Scientist: A loop methionine stands out at this site on our target, peptide methionine sulfoxide reductase MsrA from Bacteroidales.

The target sequence is: MLTVYFAGGCFWGTQHYFKQIKGVVNTCVGYANSTIPHPTYHEVCTGMTMAVEGVEVQYDPAVVSLEFLIELYFKSIDPTSLNRQGGDKGTQYRTGIYYTNAEQQHIIIDTVNRLAKDYDRPVVVEIMQLKNFYPAEEYHQDYLDKNPNGYCHIHPELFELARKANMQ

The starting minibinder, 86 residues long, is: LNPFFGLFTLEGLVARMSPADRRELERLVERLREAFEAGMDTPDPEKSPGYMAAQARLDAFHDRAYEKYFGEEREEARAYARAHRR

Colleague: All the structures and binding outcomes we discuss come from a model, and none is measured. Each design mutates the binder's parent sequence, meaning the best so far, and is compared with it.

Scientist: What do Phe36Tyr and Arg74Phe do?

Colleague: Predicted binding is greatly improved, and both enter the parent sequence. In helix 2, Tyr36 keeps a ring against target His42 and adds a hydroxyl. In helix 3, Phe74 grazes target Leu82 and Pro122, as arginine does, plus Val124. That nonpolar patch may prefer an uncharged neighbor, but either mutation could be responsible.

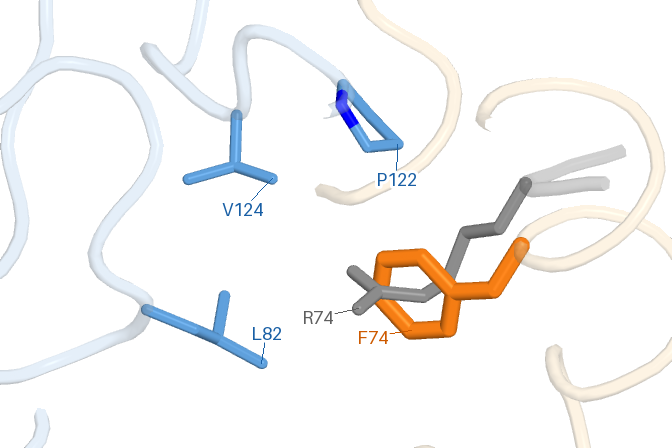
Arg74Phe near Leu82, Pro122 and Val124, with the old side chain gray, the new one orange and target residues blue. In every panel, a dashed line is a polar contact in that particular model; the description keeps to bonds found in a majority of the models.

Scientist: And Val14Ile with Glu46Trp?

Colleague: That design ranks worse. Position 14, in helix 1, still meets target Met50. Loop residue Glu46 brushes target Tyr41, Cys45 and Tyr93, whereas tryptophan finds no stable partner, so its bulk appears to buy nothing.

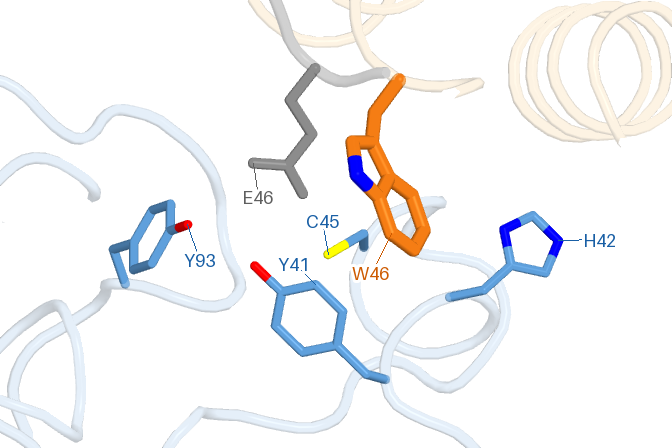
Glu46Trp with target Tyr41, His42, Cys45 and Tyr93.

Scientist: What about Thr9Ile and Ala77Leu?

Colleague: Predicted binding is sharply reduced, and the binder cannot be placed reliably. In the parent sequence, loop residue Thr9 lies against target Glu126 and Met128, and Ala77 in helix 3 against Pro122. Either larger side chain might crowd its site.

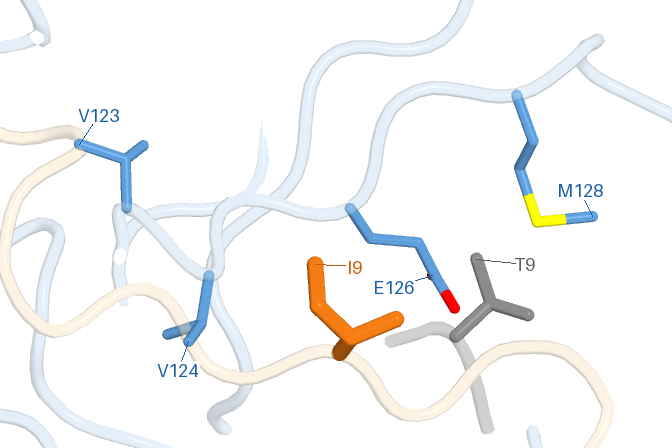
Thr9Ile overlaid on the parent pose, near target Val123, Val124, Glu126 and Met128.

Scientist: How do Val14Leu and Asp59Asn fare?

Colleague: Predicted binding is essentially unchanged, and ties leave the parent sequence in place. Leu14 still touches target Met50. Asn59, in helix 3, stays against target Lys89 and adds a hydrogen bond to its backbone, without evident net benefit.

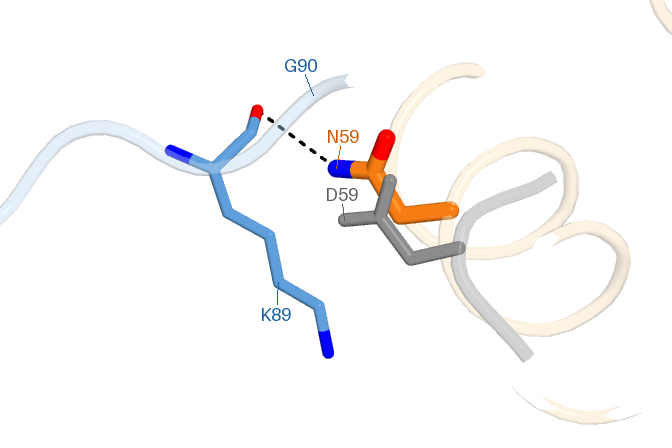
Asp59Asn beside target Lys89 and Gly90.

Scientist: Suppose we take Phe5Arg with Tyr66Lys?

Colleague: This is a far poorer predicted binder, with no dependable bound arrangement. Loop residue Phe5 covers Val112, Asn113 and Ala116 on a target helix, while Tyr66 in helix 3 rests on target Leu82. Long, positively charged side chains may suit one or both spots badly.

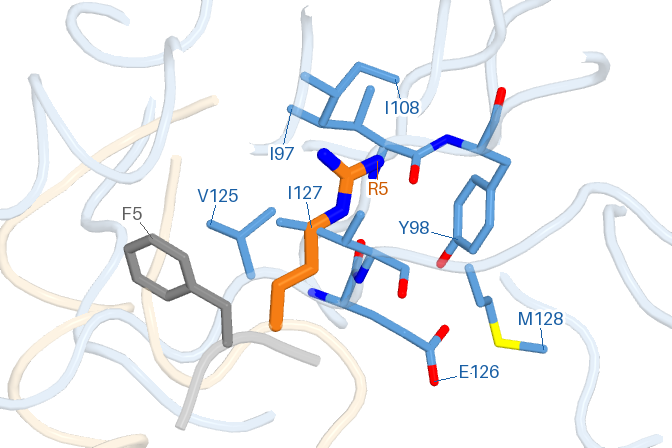
Phe5Arg overlaid on the parent pose, with target residues including Ile97, Tyr98, Ile108 and Ile127.

Scientist: And Tyr66Phe alone?

Colleague: It is predicted to be harmful. Both rings contact target Leu82, so the hydroxyl seems to matter, though the contacts do not show why.

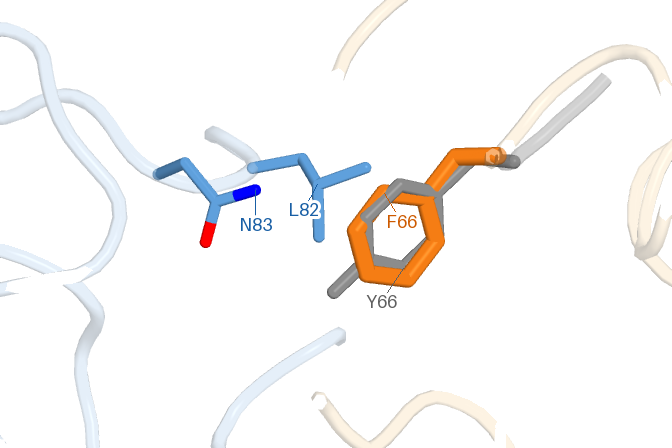
Tyr66Phe next to target Leu82 and Asn83.

Scientist: What happens with Glu11Arg and Arg86Pro?

Colleague: Predicted binding is reduced. In helix 1, position 11 trades its salt bridge with target Lys131 for contact with Met50 and a hydrogen bond to the Asn33 backbone. At the binder's tail, proline still touches target Lys117 but loses the backbone hydrogen bond. Either loss could matter, though contacts also shift elsewhere: binder Phe74 settles onto target Pro122 as binder Ala77 and Arg78 leave it.

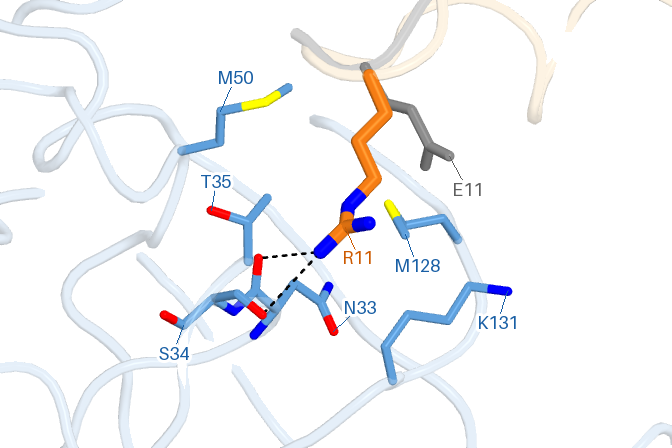
Glu11Arg among target residues including Asn33, Met50 and Lys131.

Scientist: How does Phe5Asp compare?

Colleague: It is predicted to be harmless. Aspartate keeps target Val112 and Asn113 but misses Ala116, and binder Arg82 leaves target Asp120. Apparently position 5 does not need an aromatic ring.

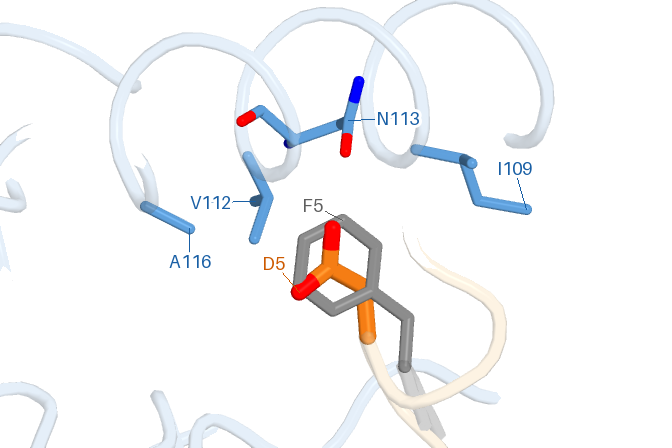
Phe5Asp facing target Ile109, Val112, Asn113 and Ala116.

Scientist: And Phe5Leu?

Colleague: It ranks better and becomes the parent sequence. Like aspartate, leucine touches target Val112 and Asn113 without reaching Ala116. It may fit more comfortably than phenylalanine while offering Val112 a more hydrophobic partner than aspartate does.

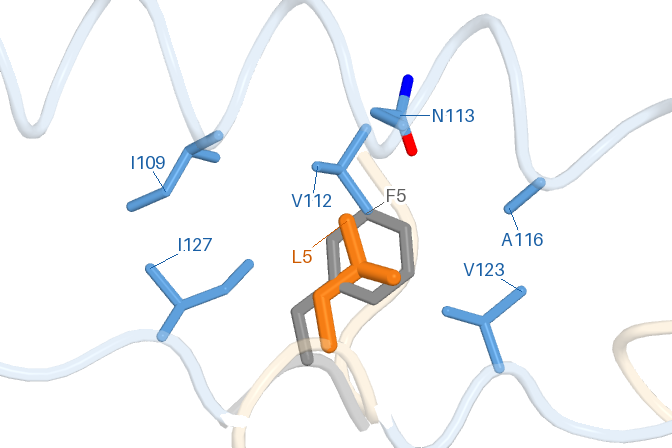
Phe5Leu with target residues including Val112, Asn113 and Ala116.

Scientist: What about Leu1Ile with Leu5Phe?

Colleague: The pair ranks worse. Phe5 regains target Ala116, but Ile1 only skims target Ile109 and Asn113, which the terminal Leu1 sits against. Binder Tyr36 also loses a hydrogen bond to target His42. Undoing the leucine at position 5 could suffice to explain the result.

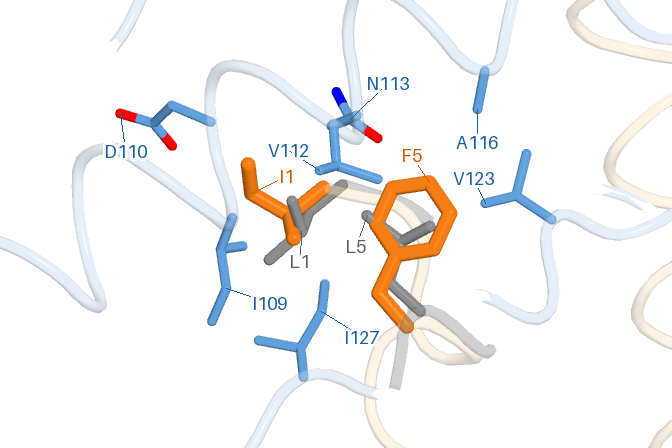
Leu5Phe and Leu1Ile near target residues including Ile109, Val112, Asn113 and Ala116.

Scientist: What does His62Asn do?

Colleague: It leaves predicted binding about unchanged. Either polar side chain reaches target Thr91 from helix 3, so the ring seems dispensable.

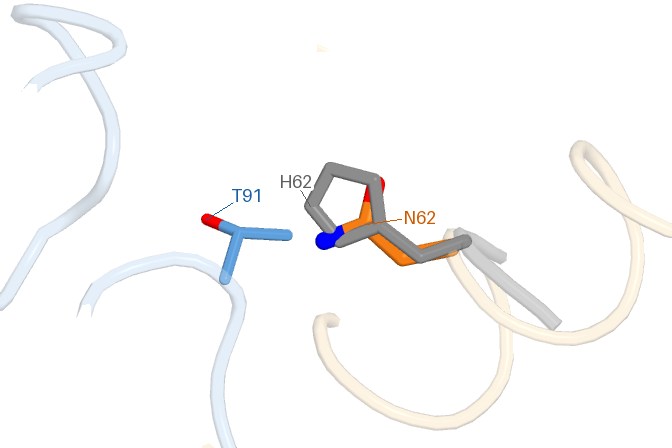
His62Asn beside target Thr91.

Scientist: And Arg78Asn with Arg85Thr?

Colleague: Together they are predicted to be harmless. Asn78, in helix 3, retains target Pro122. In the tail, Thr85 gives up target Asp118 but stays against Tyr119 and Asp120, and its hydrogen bond moves from the backbone of Asp118 to that of Tyr119, perhaps an even exchange.

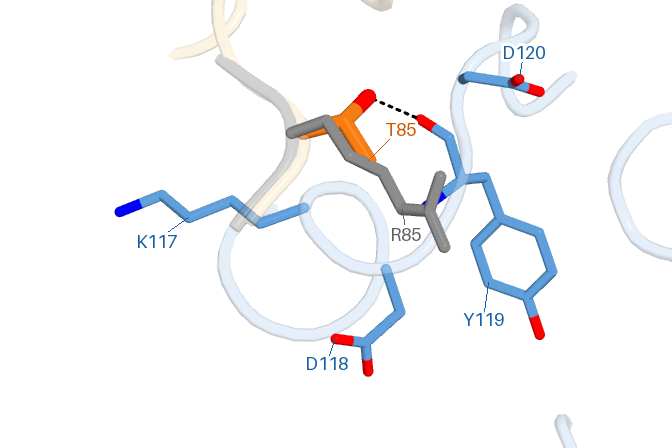
Arg85Thr along target Lys117, Asp118, Tyr119 and Asp120.

Scientist: How does Val29Ile rank?

Colleague: About the same. This helix 2 position keeps target Met48 and loses Thr46, so the extra carbon brings no apparent advantage.

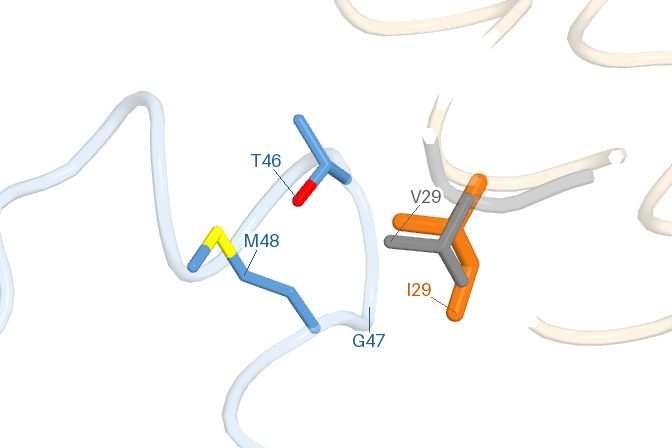
Val29Ile by target Thr46, Gly47 and Met48.

Scientist: What about Leu10Tyr?

Colleague: Predicted binding is practically unchanged. In helix 1, both residues nestle against target Met50, Thr91 and Arg94 and hydrogen-bond to Glu126 through their own backbone. There appears to be room for a ring.

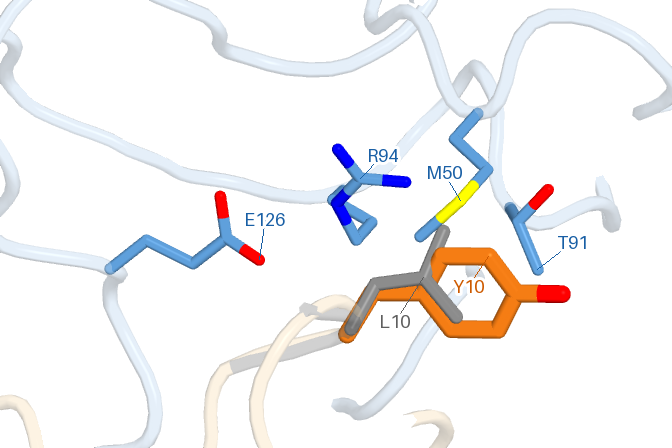
Leu10Tyr amid target Met50, Thr91, Arg94 and Glu126.

Scientist: And Leu58Ser with Arg86His?

Colleague: The design ranks level with the parent sequence. Leu58, in helix 3, hardly reaches target Thr46, so serine has little contact to lose. His86 preserves the backbone hydrogen bond with target Lys117. It gives up a salt bridge to target Asp118 but also removes a like charge near Arg114, and these effects may cancel.

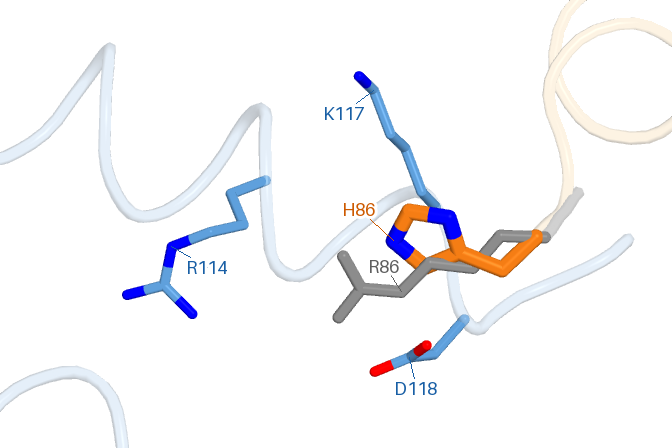
Arg86His near target Arg114, Lys117 and Asp118.

Scientist: What do Leu32Thr and Gln55Lys do?

Colleague: Predicted binding is improved, and both carry forward. Gln55 scarcely touches target Cys45, whereas the longer lysine hydrogen-bonds to Gln92 and the Lys89 backbone. Thr32 stays on target Thr46, and its helix 2 neighbors Arg33 and Tyr36 gain contacts with Thr46 and Cys45, respectively. The new bonds from helix 3, a closer fit of helix 2, or both may contribute.

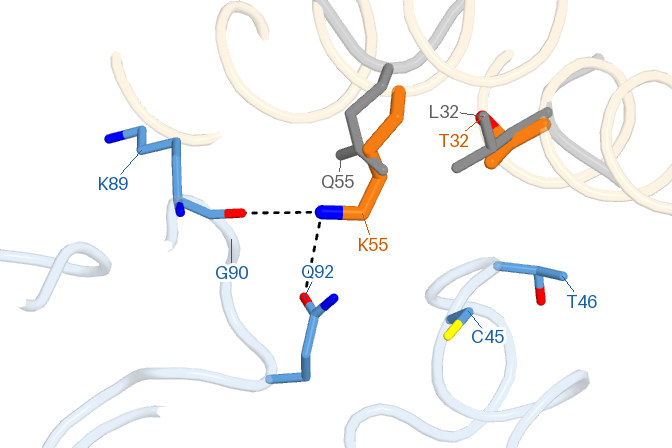
Gln55Lys and Leu32Thr with target Cys45, Thr46, Lys89, Gly90 and Gln92.

Scientist: How about Leu1Phe with Ala77Met?

Colleague: That gives a poorer predicted binder. Phe1 keeps target Ile109 but loses Asn113. Met77 still meets target Pro122, yet binder Ala81 and Arg82 lose target Arg121 and Asp120. Methionine may prop helix 3 away, although the two mutations' effects cannot be separated.

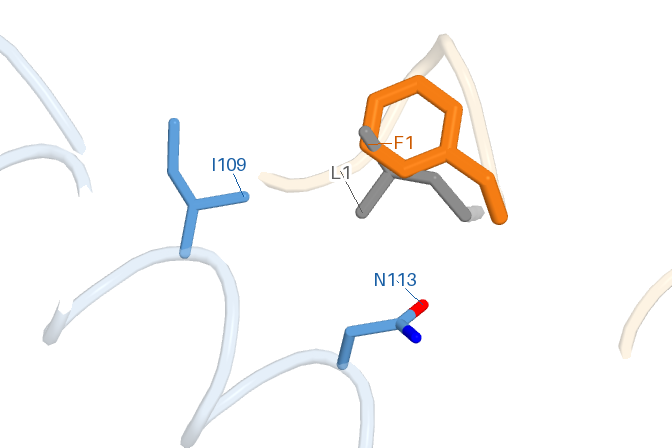
Leu1Phe beside target Ile109 and Asn113.

Scientist: Which design is best overall?

Colleague: The one combining Phe5Leu, Leu32Thr, Phe36Tyr, Gln55Lys and Arg74Phe. It ranks far better than the start, and its interface is predicted with confidence.

Its sequence is: LNPFLGLFTLEGLVARMSPADRRELERLVERTREAYEAGMDTPDPEKSPGYMAAKARLDAFHDRAYEKYFGEEFEEARAYARAHRR

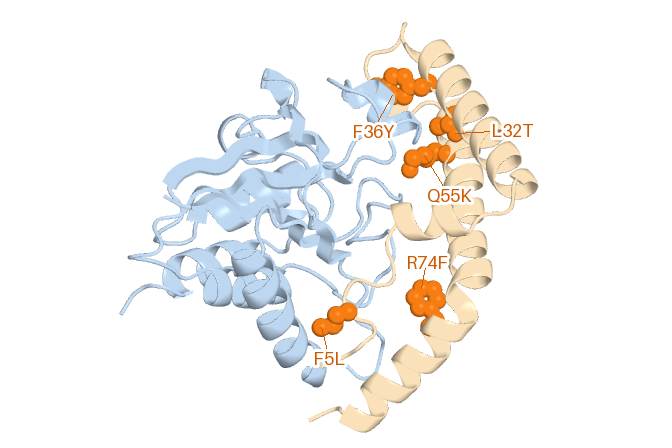
The whole complex, with the target pale blue, the binder pale orange and side chains that differ from the start as orange spheres.

Scientist: So what does this target want from a binder?

Colleague: The predictions favor leucine at binder position 5, against target Val112 and Asn113, and tyrosine at 66, against Leu82. Single mutations support both. Binder Tyr36 with Phe74, and Thr32 with Lys55, are supported only as pairs. They supply rings near target His42 and Pro122, a small side chain on Thr46, and a long hydrogen-bond donor reaching Lys89 and Gln92.

Around target Met48 and Met50, binder positions 10, 14 and 29 provide largely hydrophobic contact and tolerate some variation, as do the polar residues at 59, 62, 78 and 85. On the less certain evidence of paired mutations, the predictions favor keeping binder Leu1, Glu46 and the Glu11 that pairs with target Lys131. They argue against bulkier side chains at 9 and 77, positive charges at 5 and 66, and proline at 86.